Nanobody variants against a bacterial 3D domain-containing protein

Target sequence: MIAEHTVVATAYSSTPDQTDDTPFTTASGTTVRDGIVATNFLPFGTLIRIPKLFGDKIFVVEDRMNRRYKTRIDIWFPERELAKIFGIKKVSIEVVAMAPQN

Starting nanobody sequence: QLQLVETGGGLVKPGGSLRLSCVVSGFGIGMYMIAWVRQAPGKELEWVSTIMRFAGKTYYEDSVRGRFTISTDNAKNTLYLQMSSLKPEDTAVYYCARSRSPSHRRPRDFEPWGQGTQVTVSS

Modelled complex:
């Protein structure tokens, strides 16, 4: 564990079964998928855990969120209904690695 | 390919215990609503328990509350049902399934399904 933060977590979704045909490309240029998070305070490629809710599951920072939110994370969910059920909550996250640089 | 595989069923005497396991591949169980559903011989499917790990919530059908415990190991992508104080009325095929709806009442509310594991509670 490199660092620990207590943050507000929210959820978002951009599934293909919506009427929205917006590209599913993240701010870092990747395609949205299970295991990505958006945040404005960690570098792209940062690996985090959310132990209380997701145990050892690794999330990767690949997206940004509304710039007004300096210390929140936004978790990608595969379905909008699941994102709605997640809601908003304060969680502890663990920074566990940064992506290696070339 | 989405796949759920149940194990841990068997024959047990009344008052006994069993732990069922459901190993999932193709999706992360922590991001979905996952349930145990059972079917006794000649009966309709009956919802047993649901876990929403992402929301920190568990739910139980009234007849099993206090006797059954649903849990997950997200690292192994595995769902469990710990059953204790088993009764003959608990005899059924037990399925794990991904829930499509918070209501989780009807067979169409679940997709995909495992193949099931038999639990028999008998003297």

The site on this bacterial 3D domain-containing protein is mostly hydrophobic. Target helices supply Leu53, Phe54, Leu82, Ile85 and Phe86, loops add Phe77, Pro78 and the charged Asp34 and Lys57, and a strand carries Lys89. All structures and binding effects described here come from a prediction model, not from experiments.

In the starting binder, CDR1 residues Met31, Tyr32 and Met33 together cover target Phe54, Lys57, Phe77, Pro78 and Leu82. In CDR2, Arg53 lies along target Lys52 and Leu53, and the binder's own Phe54 sits among the hydrophobic side chains. Framework Ala75 touches target Asp56, and CDR3 Pro102 touches target Ile85. Each mutant is built on and compared with the baseline, meaning the best design so far.

Carrying F54M in CDR2, the nanobody is predicted to be a far weaker binder than the baseline. The original ring contacts target Phe54, Phe77, Leu82, Ile85 and Phe86, and its backbone hydrogen-bonds to target Lys89. With methionine, the model cannot place the binder reliably, suggesting that a flexible hydrophobic chain is a poor substitute for a flat ring here.

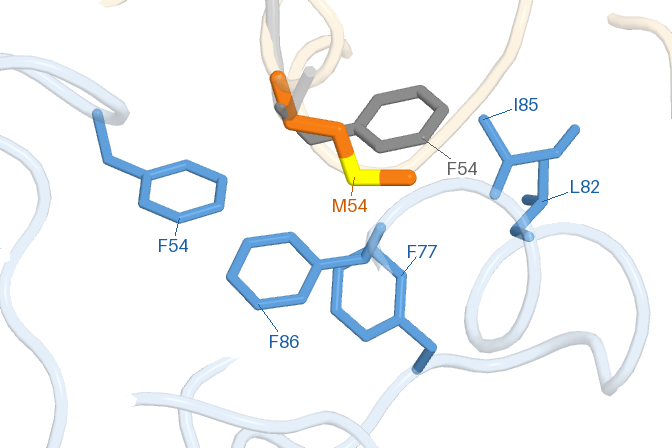
Binder mutation F54M, with the old side chain in gray, the new one in orange, and target Phe54, Phe77, Leu82, Ile85 and Phe86 in blue. Throughout, dashed lines are the polar contacts of just the one model drawn; some don't hold up in repeat predictions, and the text doesn't count them.

Per the model, G30S in CDR1 probably leaves recognition of the target intact. Glycine only grazes target Phe54, whereas serine rests against it. The added contact makes no clear difference, and the baseline stays.

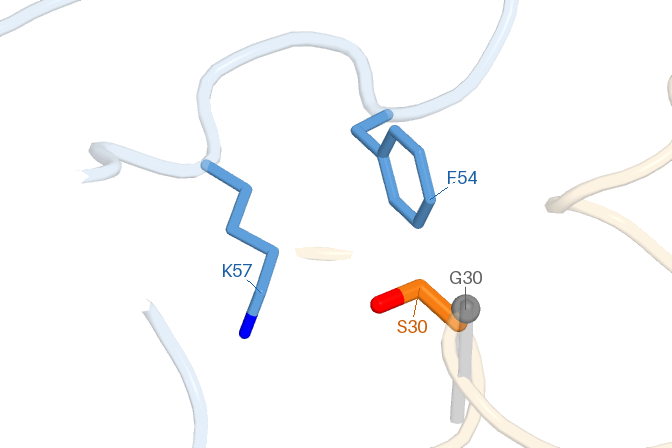
Binder mutation G30S beside target Phe54 and Lys57.

The computed verdict on R53Q in CDR2 is that it is inconsequential. Arginine hydrogen-bonds to the backbone of target Lys52 and leans on Leu53, while glutamine bonds to the backbone of target Leu53. One polar contact seems to stand in for the other, and the baseline is unchanged.

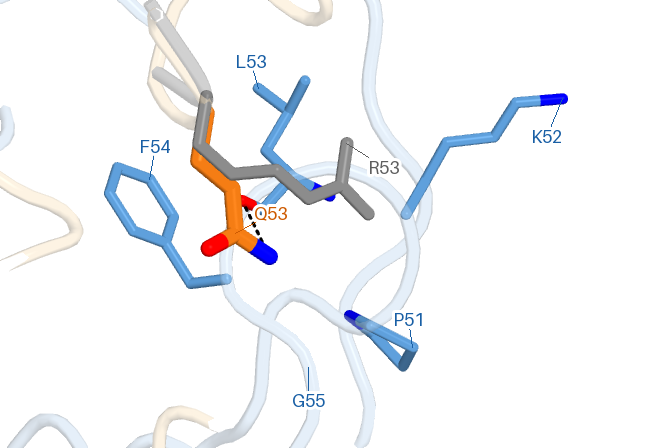
Binder mutation R53Q with the target segment from Pro51 to Gly55.

After R53K, the predicted affinity for the target is lower. Lysine keeps the positive charge, but no dependable pose replaces the one in which arginine meets target Lys52 and Leu53. Since neutral glutamine is tolerated, charge is probably not what this position needs.

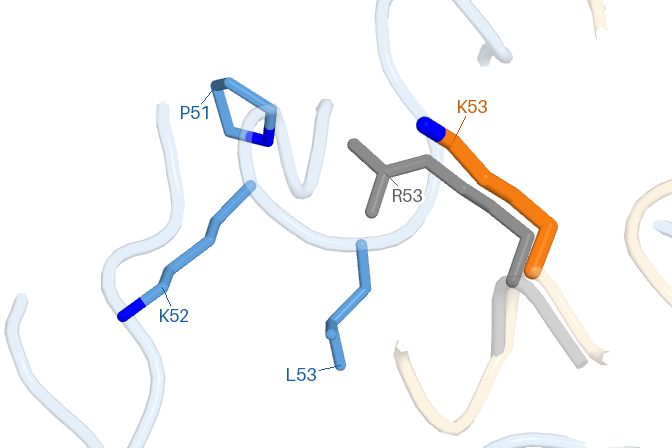
Binder mutation R53K near target Pro51, Lys52 and Leu53.

With G30R and Y32G together in CDR1, the nanobody is expected to bind far more weakly than the baseline. Binder Tyr32 normally lies against target Pro78 and Leu82, and Gly30 skims target Phe54, but the mutant has no convincing placement. Losing the ring, crowding position 30, or both could be responsible.

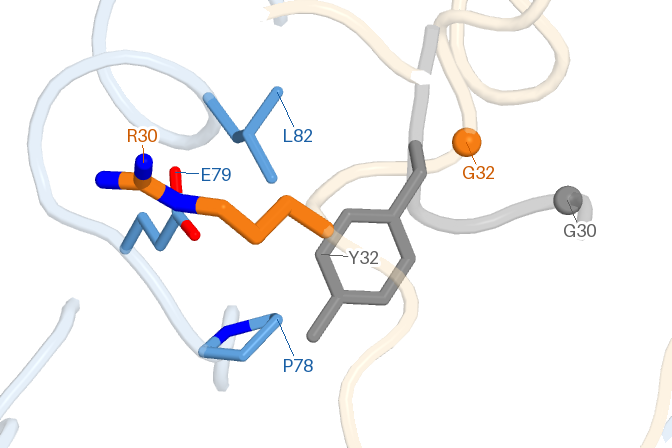
Binder mutations G30R and Y32G, laid onto the earlier design's pose, with target Pro78, Glu79 and Leu82.

The model indicates that G30S combined with A55V in CDR2 probably enhances recognition. Serine again meets target Phe54. Alanine scarcely reaches target Ile85 and Lys89, whereas valine packs against Ile85 and Phe86. Because G30S alone is neutral, the gain likely comes from valine extending the hydrophobic contact, possibly with help from serine. Both mutations enter the baseline.

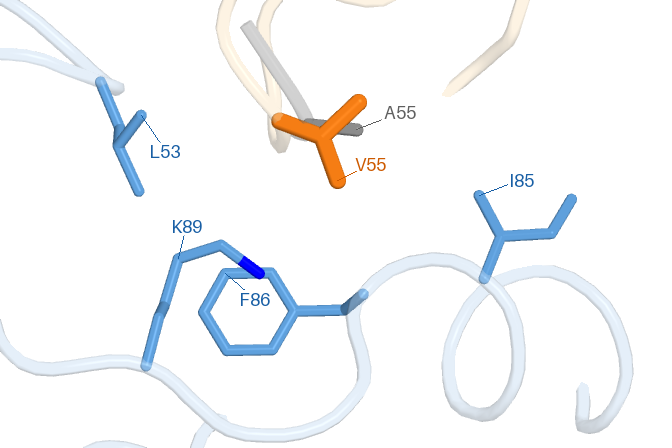
Binder mutation A55V with target Leu53, Ile85, Phe86 and Lys89.

The CDR1 pair G28K and S30R is judged strongly detrimental in the prediction. Baseline Gly28 brushes target Asp34 and Ser30 contacts target Phe54, while the mutant cannot be docked with confidence. A nearby aspartate might seem to invite positive charge, but these long side chains may not fit, or the loop may need its glycine. The two effects cannot be separated.

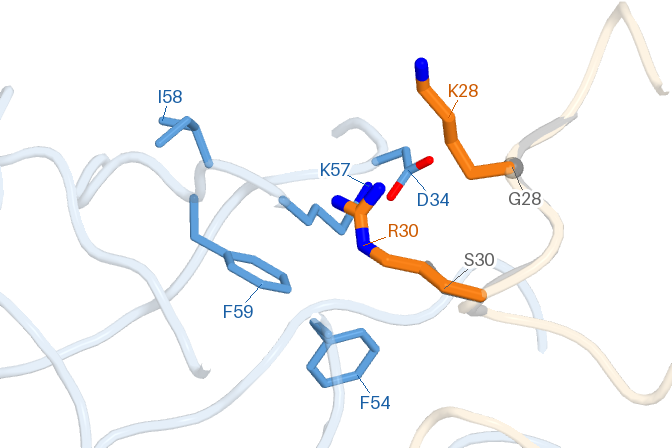
Binder mutations G28K and S30R, laid onto the earlier design's pose, with target Asp34, Phe54 and Lys57.

After M33I in CDR1, the modelled affinity is about the same. Methionine touches target Leu82 and Ile85 in the current baseline, and isoleucine keeps only Leu82. The reach to Ile85 appears dispensable, but nothing is gained, so methionine stays.

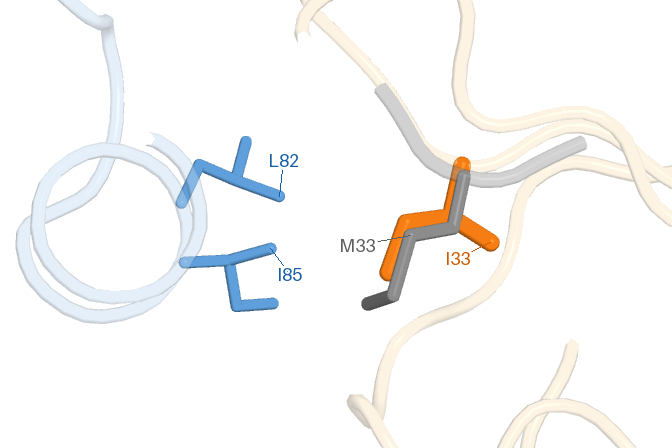
Binder mutation M33I beside target Leu82 and Ile85.

Carrying R53P, the nanobody is predicted to bind more weakly than the baseline. Arginine here hydrogen-bonds to the backbones of target Lys52 and Leu53, while proline, which has no donor, hardly reaches Leu53. Binder Ser30 also loses its contact with target Phe54, and framework Asn74 loses a hydrogen bond to that residue's backbone. A new contact between binder Pro102 and target Glu81 apparently does not compensate.

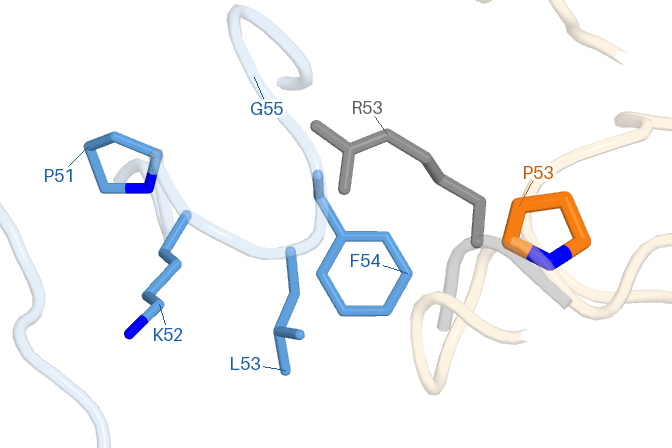
Binder mutation R53P with the target segment from Pro51 to Gly55.

Per the model, F54Y probably impairs recognition severely. The only addition is a hydroxyl, yet the pose that seats the ring among target Phe54, Phe77, Leu82, Ile85 and Phe86 is no longer reliably found. The pocket plausibly offers neither room nor a hydrogen-bond partner for a polar tip.

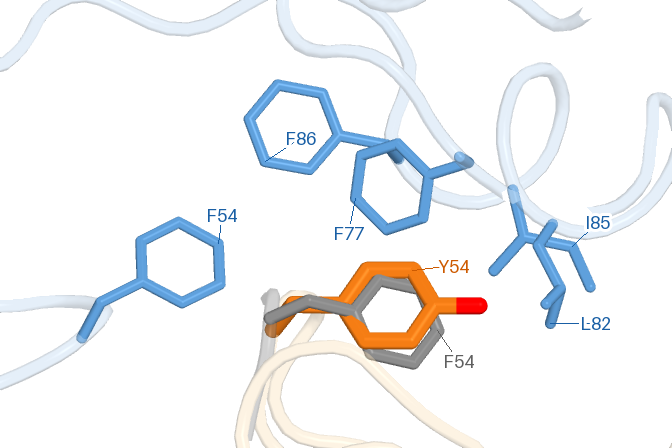
Binder mutation F54Y among target Phe54, Phe77, Leu82, Ile85 and Phe86.

For S30D with Y32R, the computed verdict is strongly detrimental. Charged side chains replace the serine on target Phe54 and the tyrosine on target Pro78 and Leu82, and the binder's position becomes uncertain. These nonpolar partners probably repay little of the cost of stripping water from a charge, though neither mutation can be singled out.

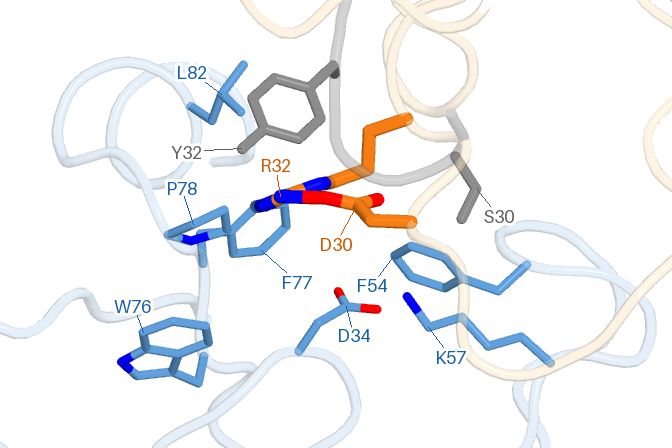
Binder mutations S30D and Y32R with target Asp34, Phe54, Lys57, Pro78 and Leu82.

After V55Y, the expected affinity is far lower. Valine sits against target Ile85 and Phe86, but tyrosine contacts target Phe77, Pro78 and Leu82, with the binder in a different pose. The large ring probably cannot fit where valine does, so its new contacts come at the expense of the original arrangement.

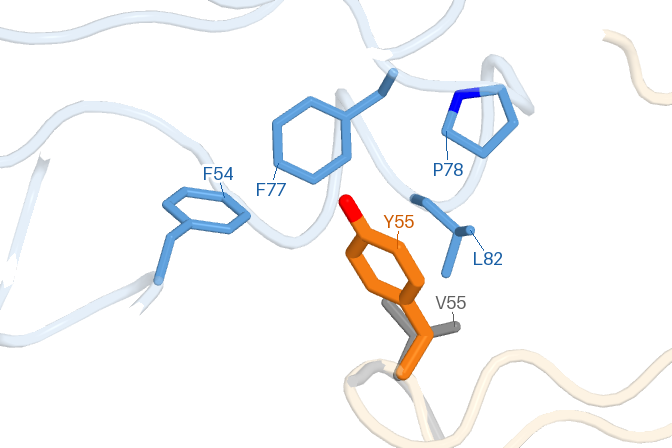
Binder mutation V55Y, with the old binder laid onto the new pose, near target Phe54, Phe77, Pro78 and Leu82.

Carrying G28E and Y32H, the nanobody is modelled as a far weaker binder than the baseline, and no trustworthy pose emerges. Glutamate could be repelled by target Asp34, which the glycine just reaches. Histidine offers target Pro78 and Leu82 a smaller, more polar ring than tyrosine. Either change might account for the loss.

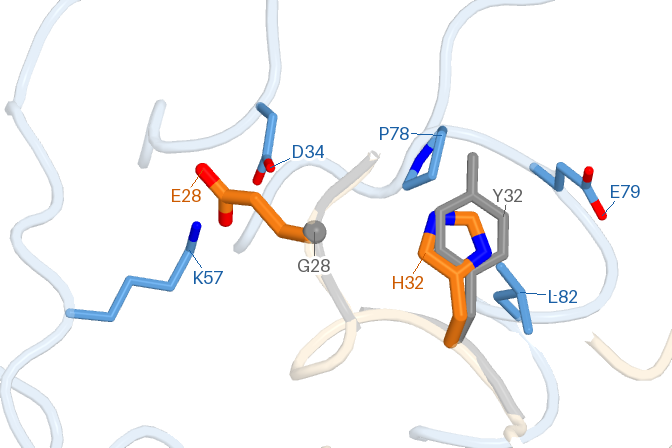
Binder mutations G28E and Y32H, laid onto the earlier design's pose, with target Asp34, Lys57, Pro78 and Leu82.

According to the model, M52F in CDR2 probably impairs recognition greatly. Methionine makes only glancing contact with target Ile85, and the mutant has no settled placement. That small contact does not explain so large an effect, although a rigid ring might disturb the loop that presents binder Phe54 and Val55.

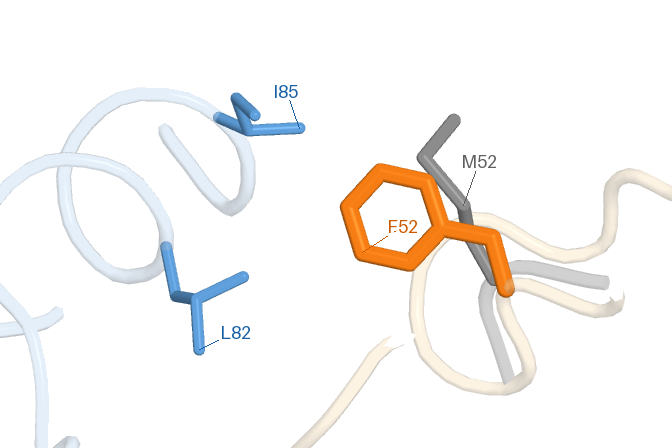
Binder mutation M52F near target Leu82 and Ile85.

The mutant combining S30G and F54Y is predicted to be strongly detrimental to binding. It removes the serine that touches target Phe54 and adds a hydroxyl to the ring in the hydrophobic pocket, leaving no credible pose. F54Y alone does comparable damage on this baseline, so it is probably a sufficient explanation.

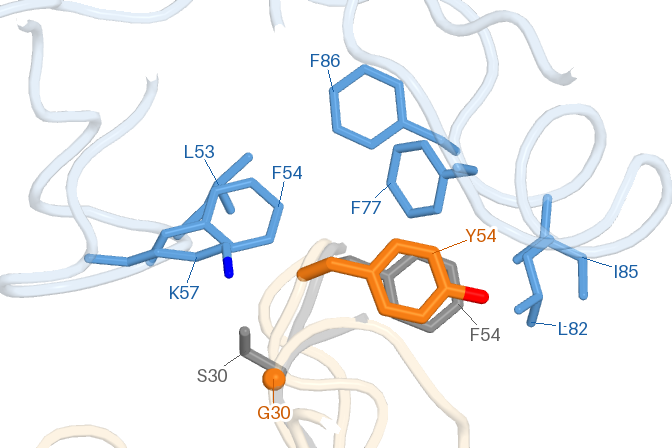
Binder mutations S30G and F54Y, laid onto the earlier design's pose, with target Phe54, Lys57, Phe77, Leu82, Ile85 and Phe86.

After R53Q, now made alongside Ser30 and Val55, the predicted affinity is higher. Glutamine gives up arginine's hydrogen bonds to the backbones of target Lys52 and Leu53, and only brushes target Leu53 and Phe54. Meanwhile, binder Ser30 gains a hydrogen bond to target Lys57. This may explain why the same mutation is neutral in the starting design, which has no serine there. R53Q joins the baseline.

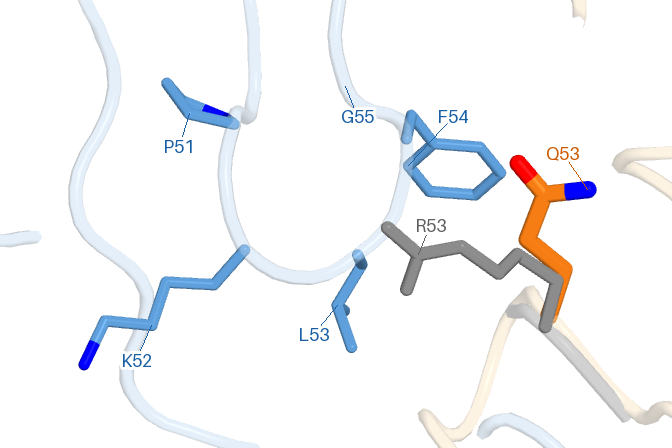
Binder mutation R53Q beside target Lys52, Leu53 and Phe54.

With F54I, the nanobody is expected to be a far weaker binder than the baseline. Isoleucine still contacts target Phe54, Phe77 and Ile85, and makes a backbone hydrogen bond to target Lys89 that the current baseline lacks. However, it loses target Leu82 and Phe86. Filling the pocket seems to matter more than that bond.

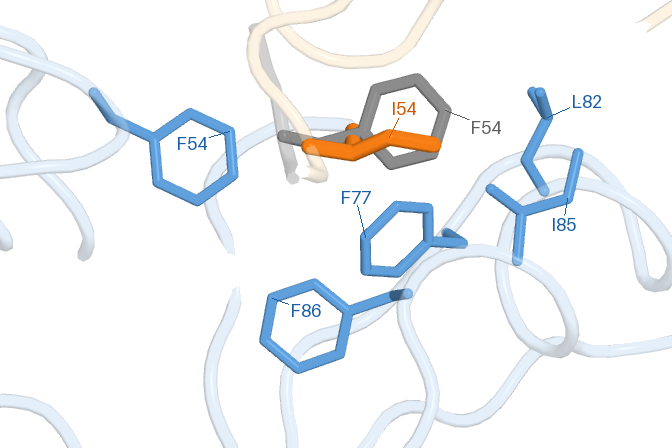
Binder mutation F54I among target Phe54, Phe77, Leu82, Ile85 and Phe86.

Per the model, R105H in CDR3 probably enhances recognition. Neither arginine nor histidine touches the target consistently, so the contacts do not explain the gain. The mutation is carried into the baseline.

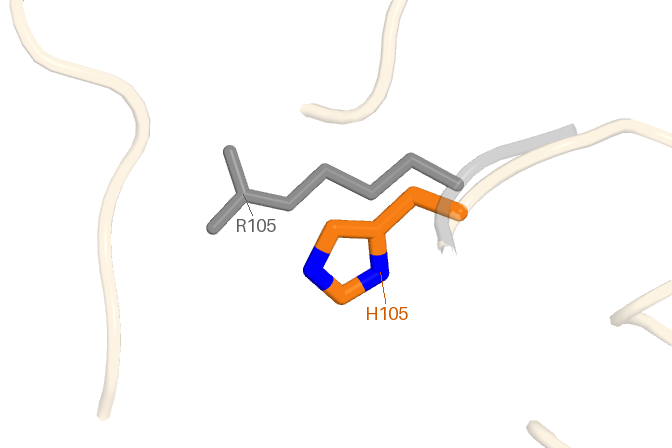
Binder mutation R105H, with no target residue close enough to be drawn.

The computed verdict on S30Y is detrimental. Tyrosine keeps serine's contact with target Phe54 and its hydrogen bond to Lys57, adds a bond to target Asp34, and presses against both charged residues. Elsewhere, binder Met33 loses target Leu82. The larger side chain may shift CDR1, making local gains at a cost further along the loop, and serine is retained.

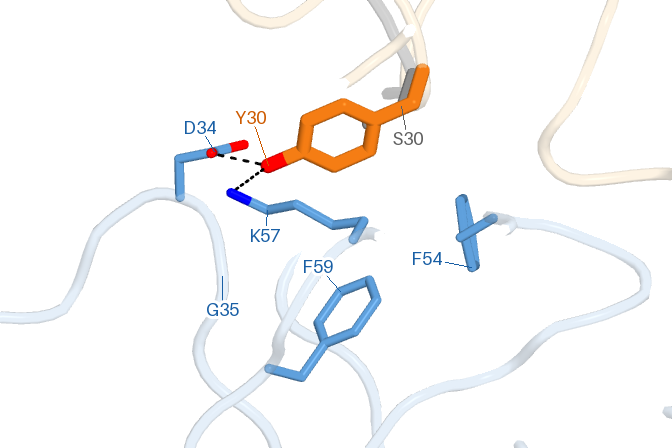
Binder mutation S30Y with target Asp34, Gly35, Phe54, Lys57 and Phe59.

The best design in the series carries G30S, R53Q, A55V and R105H. It ranks far above the starting design in the predictions, and its modelled interface is moderately confident.

Final nanobody sequence: QLQLVETGGGLVKPGGSLRLSCVVSGFGISMYMIAWVRQAPGKELEWVSTIMQFVGKTYYEDSVRGRFTISTDNAKNTLYLQMSSLKPEDTAVYYCARSRSPSHHRPRDFEPWGQGTQVTVSS

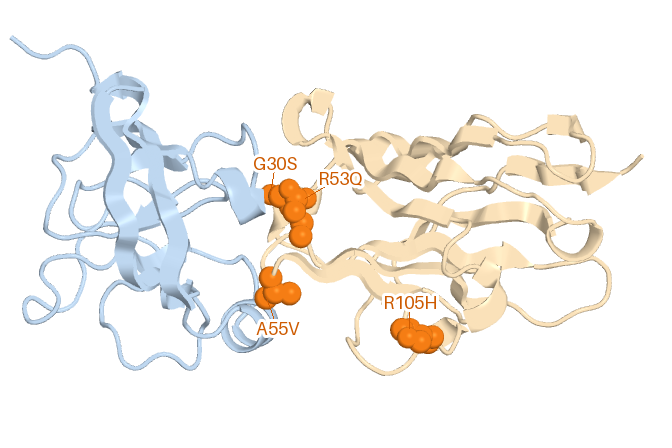
The whole final complex, with the target in pale blue, the binder in pale orange, and side chains that differ from the start as orange spheres.

The predictions favor a binder that covers this hydrophobic site with closely fitted CDR1 and CDR2 side chains. At the centre, binder position 54 needs phenylalanine against target Phe54, Phe77, Leu82, Ile85 and Phe86, with methionine, isoleucine and tyrosine all faring far worse. Beside it, position 55 suits a compact hydrophobic residue, valine, on target Ile85. Binder Met31, which is never varied, covers target Phe54, Phe77 and Pro78, and position 33 accepts methionine or isoleucine against target Leu82. Binder Tyr32 is best kept on target Pro78 and Leu82, although it is only ever replaced in double mutants.

Around that core, the model prefers modest, uncharged polar residues. Binder Ser30 hydrogen-bonds to target Lys57 when paired with Gln53, and framework Asn74 bonds to the backbone of target Phe54. Histidine is favored at binder position 105 for no evident structural reason. The predictions argue against lysine or proline at binder position 53, against the aromatic replacements tried at 30, 52 and 55, and, on the evidence of paired mutations only, against charges at 28, 30 and 32. Extra contacts at the rim appear worthwhile only when the hydrophobic core stays seated.